# Antibody mutations against a biotin carboxyl carrier protein

The target is the biotin carboxyl carrier protein subunit of acetyl-CoA carboxylase from an unclassified Bradyrhizobium.

Target sequence: MNKQLYARLDGLLYDVCVKAGQKVQTGEVLYVIEAAKSQLSVKAPYSGTISQVRRGAGETLSATDVVMELDAEDAAA

Starting antibody Fv, with heavy (HC) and light (LC) chains each numbered sequentially: VH: DVQLQESGPSLVKPSQTLSLTCSVTGDISKVKVASWIRKFPGNRLEYMGYVTNDGKTFYNPSLKSRISITRDTSKNQYYLDLNSVTTEDTATYYCANRNLRYWGQGTLVTVSA VL: DIVLTQSPATLSVTPGNSVSLSCRASQSIDSFLHWYQQKSHESPRLLIKAASRLLSGIPSRFSGSGSGTDFTLSINSVETEDFGMYFCQQYFTANPTFGGGTKLEIK

The predicted pose of the binder on its target:
């Protein structure tokens, strides 16, 4: 199942830790957002393969921006 | 592939303003936020601040009233101005992206009378 | 400011031997730590991000470990091109800070 991963808060995309085609496990850090004075890790909610990376490091994000897409293999129903 | 390159004078007199340019070529999408970092004699590194392409800045509090970081997005250039320099500002100056993955080659700036 | 203390300041090693370099943070920084190599006349080169994630193109003899306050960079079977300075850098806050460095030199 293809899952869109949103920024979920306004901030700066500090780092993108994975690339398209990369296999990931649940809990693996996918990207880091700088909000206010803190860095926040966004982790994979499911195991799968990163199908697309839509945003790059350094972009200013709104909470509703899609950062990347995950083709989830474990939790697909 | 992205290239960052610092340019500017190598010698600045005390009390003057140190002005440097960072030019970004190649895959400019890798540098949406430009950082400045300096390395003092003795290998101490100091993060100076950043500017985003939409003009938002952060400055290290240790430099706050002396530093200005600006950009010209049409030229893919980023600028450092450091006012009222002393000999203690002698360092190698680097530009980089925000997460410090991509660095320029560095330029040595000496502050001396 | 978060202080990163690197030890030892200098580490002398014969090529082929393995070494570990320490970085200790003054407060927990989770895993928000990068390791850099800087050789003479070069800019810093990012080796490891997020304490343990080896960058593409970096030899597998490099590895990183730790979280919280204590972090280690390990080099298995040091090669002659590995000599130089190594810095840790935290990004737990928006104002990153660097350790004082460890110089890796030939014994």
């Amino acid at each position: 199942m293809n899952k869109q991963l949103y920024a979920r808060l306004d901030g700066l995309l500090y780092d993108v830790c994975v690339k398209a085609g990369q296999k990931v496990q649940t809990g693996e850090v996918l990207y880091v957002i700088e909000a206010a004075k803190s860095q926040l890790s966004v982790k994979a909610p499911y195991s799968g393969t990163i199908s697309q990376v839509r945003r790059g490091a350094g972009e200013t994000l709104s909470a509703t921006d899609v950062v990347m897409e995950l083709d989830a293999e474990d939790a697909a129903a | 592939d992205v290239q960052l390159q610092e340019s500017g004078p190598s010698l600045v007199k005390p009390s003057q303003t140190l002005s440097l340019t960072c030019s970004v070529t190649g895959d400019i999408s890798k540098v949406k936020v430009a950082s400045w970092i300096r390395k003092f004699p003795g290998n101490r590194l100091e993060y100076m601040g950043y500017v985003t392409n939409d003009g938002k800045t952060f400055y290290n509090p240790s430099l706050k009233s002396r530093i200005s970081i600006t950009r010209d997005t049409s030229k893919n250039q980023y600028y450092l101005d450091l006012n009222s320099v002393t000999t203690e500002d002698t360092a190698t100056y680097y530009c980089a992206n925000r997460n410090l993955r991509y660095w320029g080659q560095g330029t040595l700036v000496t502050v001396s009378a | 400011d978060i202080v990163l203390t690197q030890s030892p300041a200098t580490l002398s090693v014969t090529p082929g031997n393995s070494v570990s370099l320490s970085c200790r943070a003054s407060q927990s920084i989770d895993s928000f730590l990068h390791w850099y190599q800087q050789k003479s006349h070069e800019s810093p080169r990012l080796l490891i991000k997020a304490a343990s994630r080896l960058l593409s193109g970096i030899p597998s003899r490099f590895s990183g470990s730790g979280s919280g306050t204590d972090f280690t960079l390990s080099i298995n079977s040091v090669e002659t091109e590995d000599f130089g300075m190594y810095f840790c850098q935290q990004y737990f806050t928006a104002n990153p800070t660097f350790g004082g460095g460890t110089k890796l030199e030939i014994k």

All structures and binding effects here are computed predictions that experiments would have to confirm.

## Variant 1

With the starting design as the reference, what do HC R98I and LC P96Y do?

Result: The variant is predicted to bind much more tightly and becomes the reference. HC Ile98 gives up arginine's salt bridge to target Glu34 but still packs against target Leu12 and Tyr14, adding Ala57. LC Tyr96 reaches target Tyr14, where proline had no lasting contact. HC Tyr50 now hydrogen-bonds to target Glu34 and joins HC Thr52 against target Leu12. Broader nonpolar packing plausibly outweighs the lost charge pair.

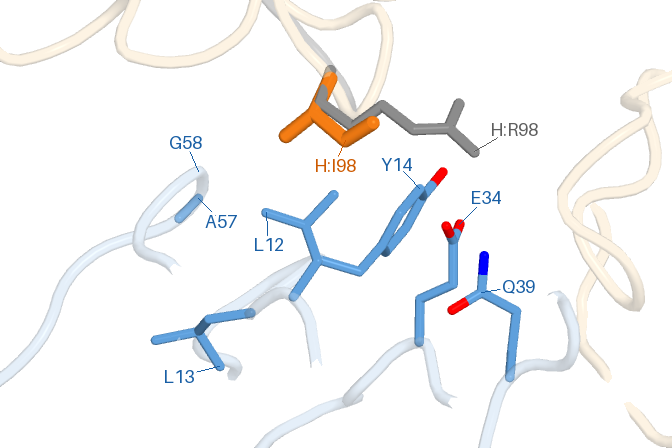
HC R98I, old side chain gray and new orange, with target residues including Leu12, Tyr14 and Glu34 in blue. Each close-up shows one of several predicted models, with close polar atoms joined by dashes; the description keeps to bonds found in a majority of the models.

## Variant 2

How do HC T52I and HC N99E affect binding?

Result: They are predicted to be harmful. HC Ile52 meets target Leu12 as threonine did. HC Glu99, however, loses asparagine's hydrogen bonds to target Asp15 and the Tyr14 backbone, and its negative charge probably repels that aspartate.

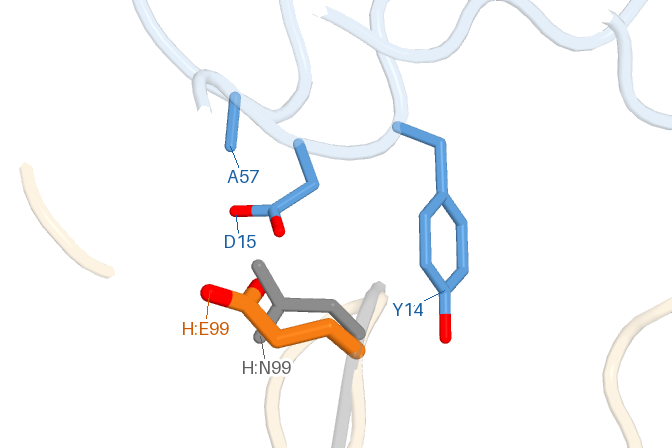
HC N99E beside target Tyr14, Asp15 and Ala57.

## Variant 3

What follows from LC F32L and LC Y96F?

Result: Weaker binding is predicted. LC Leu32 only grazes target Gln39, where phenylalanine rested, while LC Phe96 stays against target Tyr14. Hydrogen bonds from HC Asn99 to the target Tyr14 backbone and from the LC Tyr91 backbone to target Gln39 disappear, suggesting wider loosening.

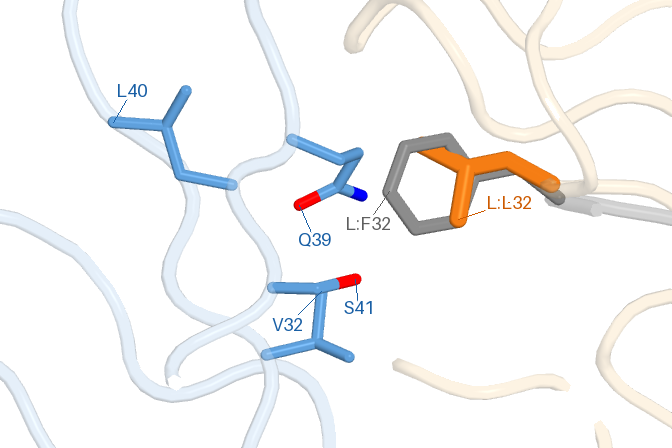
LC F32L near target Gln39 and Ser41.

## Variant 4

What if LC Y96F accompanies HC N99P instead?

Result: This pair is also predicted to be harmful. Both new residues touch target Tyr14, but proline cannot donate hydrogen bonds, and those HC Asn99 made to target Tyr14 and Asp15 vanish. Removing the LC Tyr96 hydroxyl may contribute too.

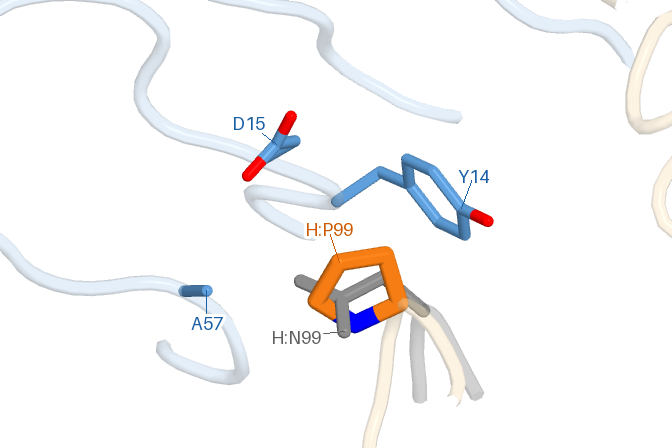
HC N99P with target Tyr14 and Asp15.

## Variant 5

How do LC H34Q and LC F92L fare?

Result: The variant is predicted to bind more weakly. LC Gln34 preserves histidine's hydrogen bond to target Tyr14, and LC Leu92 preserves the backbone pairing with target Gln39, so the contacts leave the decline unexplained.

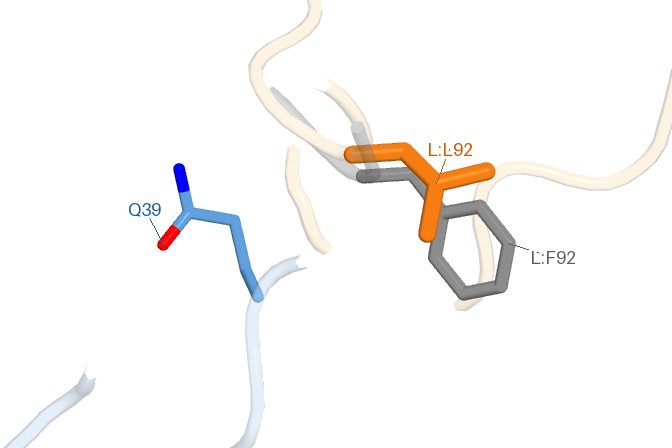
LC F92L beside target Gln39.

## Variant 6

What happens when LC F92L is paired with LC A94T?

Result: The pair is predicted to be helpful, and both mutations enter the reference. LC Thr94 keeps alanine's packing and backbone pairing with target Lys37, while its hydroxyl adds hydrogen bonds to target Glu34 and the Lys37 backbone. LC Leu92 still pairs with target Gln39, though LC Tyr91 loses its backbone bond there. The added bonds may explain the gain, but neither mutation is tested alone.

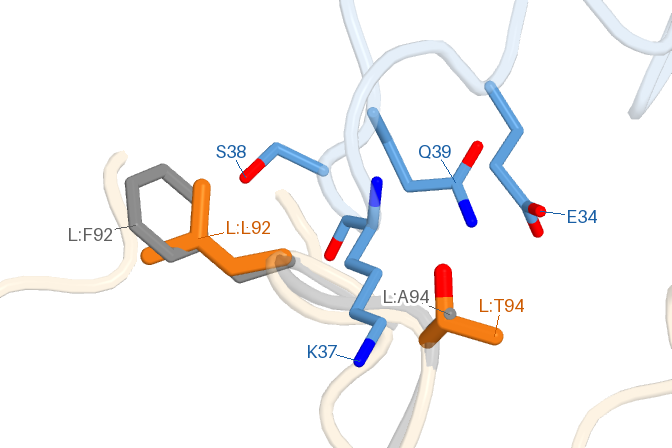
LC A94T and LC F92L with target Glu34, Lys37 and Gln39.

## Variant 7

What is the effect of LC F32I and LC L92I?

Result: Binding is predicted to weaken. The antibody shifts: LC Ile32 leaves target Gln39 for Val29, Val32 and Ser41, and LC Ile92 loses the backbone pairing. Despite new contacts elsewhere, HC Val33 and HC Thr52 leave target Leu12. Side chains branching close to the backbone may fit the previous arrangement poorly.

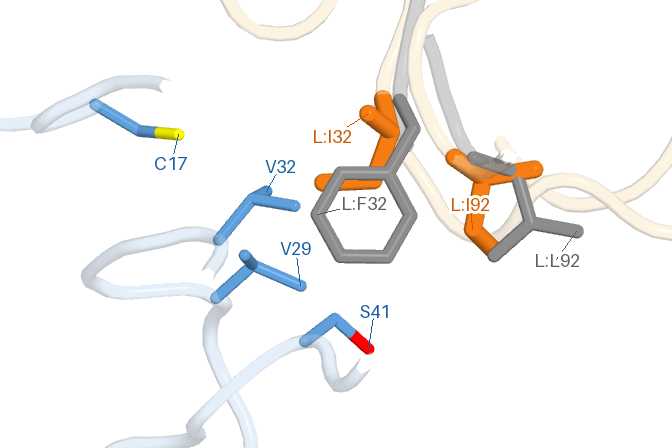
LC F32I and LC L92I near target Val29, Val32 and Ser41, with the old binder overlaid on the new pose.

## Variant 8

What do LC T93W and LC T94R bring?

Result: They are predicted to be harmful. LC Trp93 lies against target Lys37, which threonine only brushed. LC Arg94 loses threonine's hydrogen bonds to target Glu34 and Lys37, and forms no salt bridge with the glutamate. Fit seems to matter more here than opposite charge.

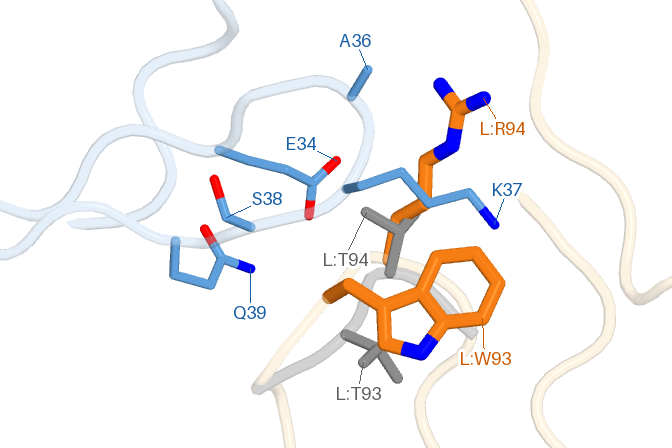
LC T94R and LC T93W with target Glu34, Lys37 and Ser38.

## Variant 9

Do HC I98Y and LC R53K change binding?

Result: Together they are predicted to be harmless but no better, so the reference stands. HC Tyr98 gains packing against target Leu13 and a hydrogen bond to target Glu34. Meanwhile, LC Lys53 loses arginine's bond to the target Cys17 backbone, and HC Asn99 its bond to target Asp15. Gains and losses may cancel.

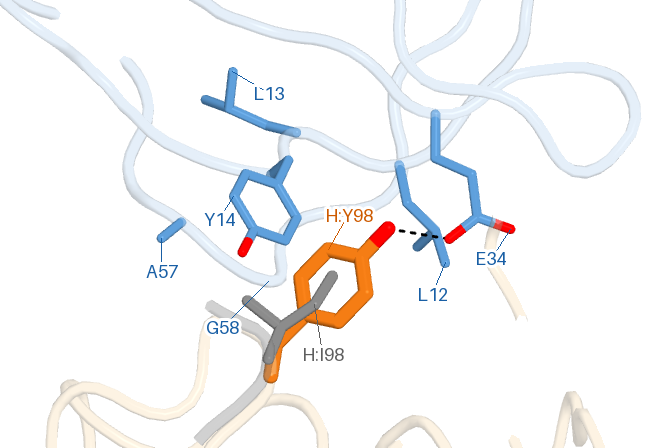
HC I98Y among target Leu12, Leu13, Tyr14 and Glu34.

## Variant 10

How does the design respond to HC K32E and LC T94D?

Result: It is predicted to bind far more weakly. HC Glu32 forfeits lysine's salt bridge to target Glu59. LC Asp94 loses threonine's hydrogen bonds and sits close to target Glu34. Both mutations put negative charge at acidic sites, making repulsion a likely factor.

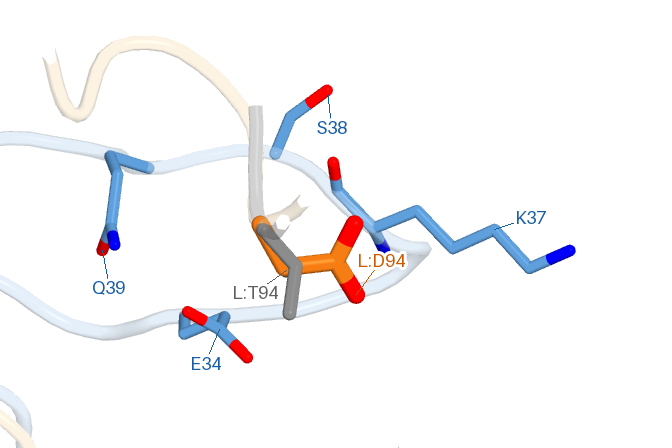
LC T94D beside target Glu34 and Lys37.

## Variant 11

What comes of LC R53K with LC Y96P?

Result: The combination is predicted to be harmful. LC Lys53 again misses the target Cys17 backbone, and proline removes the packing of LC Tyr96 against target Tyr14. This time, no new contact compensates.

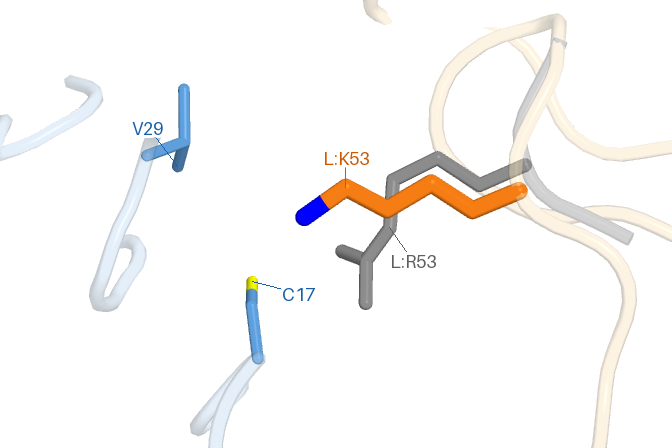
LC R53K near target Cys17 and Val29.

## Variant 12

How do HC K32R and LC Y96I compare with the reference?

Result: Predicted binding is weaker. HC Arg32 retains the salt bridge to target Glu59. LC Ile96 still touches target Tyr14, but LC His34 loses its hydrogen bond to that residue. LC Tyr96 may help position the target ring.

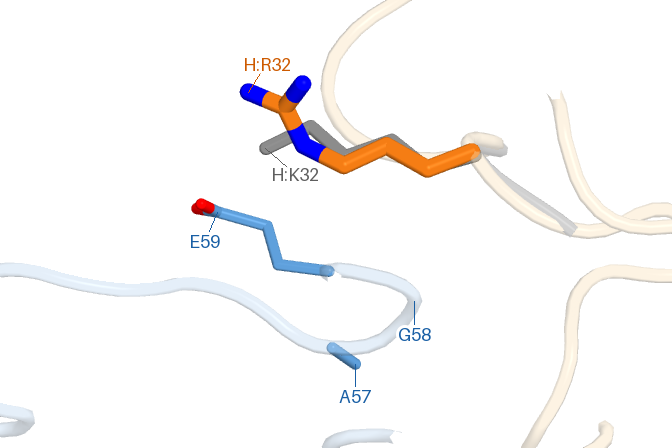
HC K32R with target Gly58 and Glu59.

## Variant 13

What do LC Y91Q and LC L92V do?

Result: They are predicted to be very harmful. In the reference, LC Tyr91 rests against target Tyr14 and Gln39, and LC Leu92 pairs with the latter's backbone. Losing the aromatic ring could be costly, but the variant's placement is too uncertain to assign contacts.

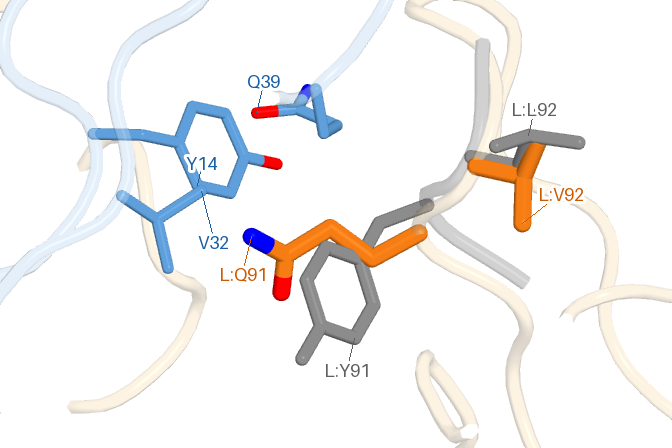
LC Y91Q and LC L92V with target Tyr14 and Gln39.

## Variant 14

What follows from LC F32K and LC T93Y?

Result: The variant is predicted to bind more tightly and becomes the reference. LC Lys32 keeps phenylalanine's packing against target Gln39, and its amine adds a hydrogen bond to target Ser41. LC Tyr93 settles against target Ser38, which threonine scarcely reached. LC Thr94 and LC Tyr96 also gain hydrogen bonds to target Gln39. The pair appears to secure this target strand, though their shares cannot be separated.

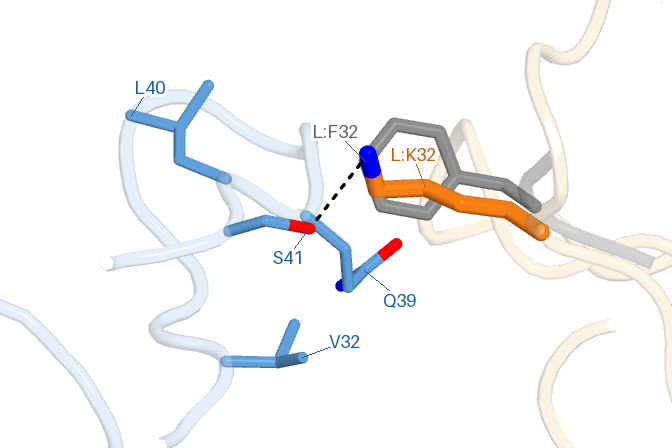
LC F32K beside target Gln39 and Ser41.

## Variant 15

How do LC K32H and LC H34V fare?

Result: They are predicted to be harmful. The shorter LC His32 only skims target Gln39 and Ser41, and nonpolar LC Val34 cannot replace histidine's hydrogen bond to target Tyr14. Reach and polarity probably both matter.

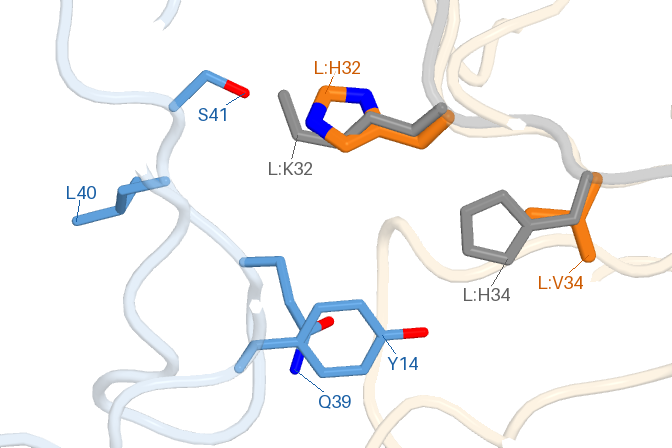
LC K32H and LC H34V with target Tyr14, Gln39 and Ser41.

## Variant 16

What happens with LC Y91K and LC Y93G?

Result: Much weaker binding is predicted. The mutations remove the rings that lay against target Tyr14, Gln39 and Ser38. Lost packing is a plausible cause, but no reliable bound structure emerges to check it.

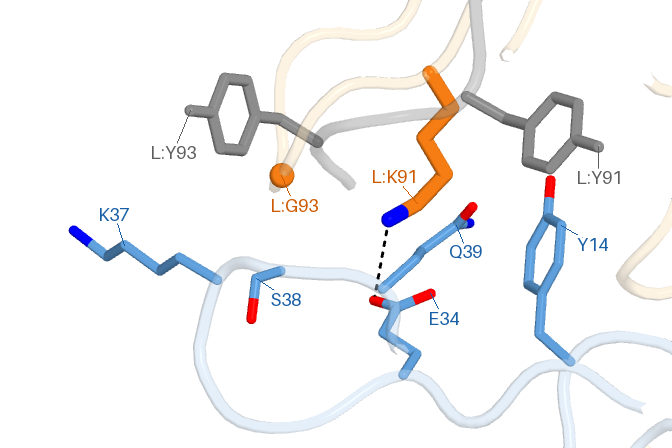
LC Y91K and LC Y93G with target Tyr14, Ser38 and Gln39.

## Variant 17

What is the effect of LC L92S and LC Y93D?

Result: The pair is predicted to be very harmful. LC Ser92 keeps the backbone pairing, but LC Asp93 loses tyrosine's packing against target Ser38. LC Lys32 switches its hydrogen bond from target Ser41 to the Gln39 backbone, and LC Thr94 loses a bond to target Gln39. The larger side chains may help hold this network in place.

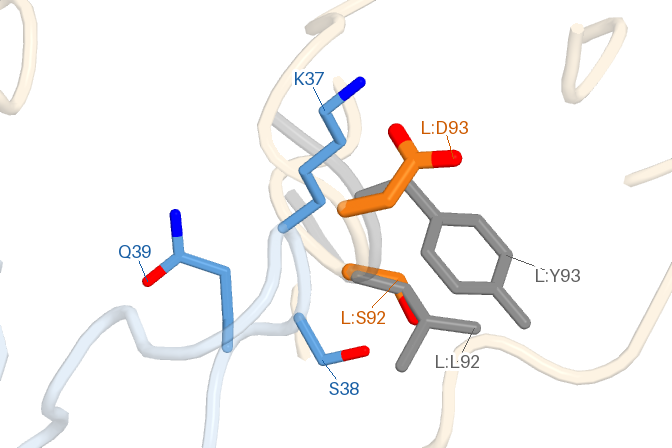
LC L92S and LC Y93D along target Lys37, Ser38 and Gln39.

## Variant 18

What comes of LC Y91R and LC Y96R?

Result: The variant is predicted to bind far more weakly. Both tyrosines packed against target Tyr14 and Gln39, and neighboring positive charges may be costly to bury there. The modelled complex is too uncertain to show what the arginines touch.

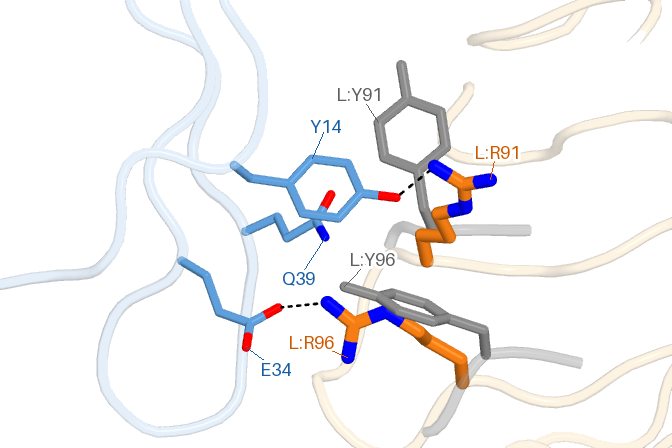
LC Y96R and LC Y91R with target Tyr14, Glu34 and Gln39.

## What this target wants from a binder

The best design is variant 14, predicted to bind much more tightly than the start. It carries HC R98I and LC F32K, F92L, T93Y, A94T and P96Y.

Final sequence: VH: DVQLQESGPSLVKPSQTLSLTCSVTGDISKVKVASWIRKFPGNRLEYMGYVTNDGKTFYNPSLKSRISITRDTSKNQYYLDLNSVTTEDTATYYCANINLRYWGQGTLVTVSA VL: DIVLTQSPATLSVTPGNSVSLSCRASQSIDSKLHWYQQKSHESPRLLIKAASRLLSGIPSRFSGSGSGTDFTLSINSVETEDFGMYFCQQYLYTNYTFGGGTKLEIK

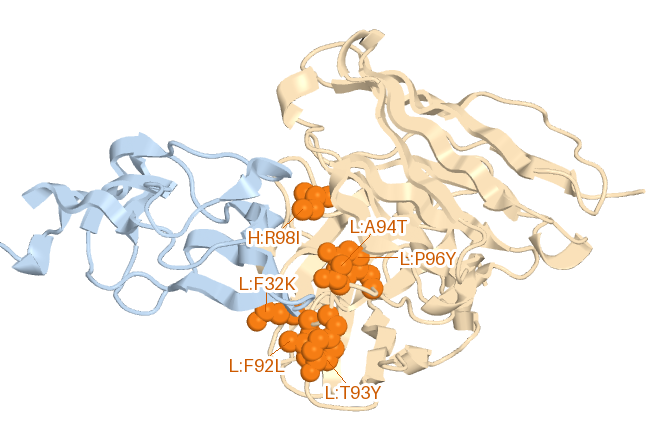
The final complex, target pale blue and binder pale orange, with side chains changed from the start as orange spheres.

Because mutations come in pairs, individual preferences are inferences. Around target Leu12 and Tyr14, the predictions favor uncharged packing from HC Val33, HC Tyr50, HC Ile98, LC Tyr91 and LC Tyr96. Tyrosine also appears tolerable at HC 98.

From target Glu34 to Ser41, they favor a small hydroxyl side chain at LC 94, an aromatic ring at LC 93, a long hydrogen-bond donor at LC 32 and intact backbone pairing at LC 92. Elsewhere, they favor hydrogen bonds from HC Asn99 and LC His34 to target Tyr14, and positive charge at HC 32 facing target Glu59.

They disfavor acidic residues facing target Asp15, Glu34 or Glu59, and replacing LC Tyr91 or LC Tyr96: every variant that removes either tyrosine is predicted to bind more weakly.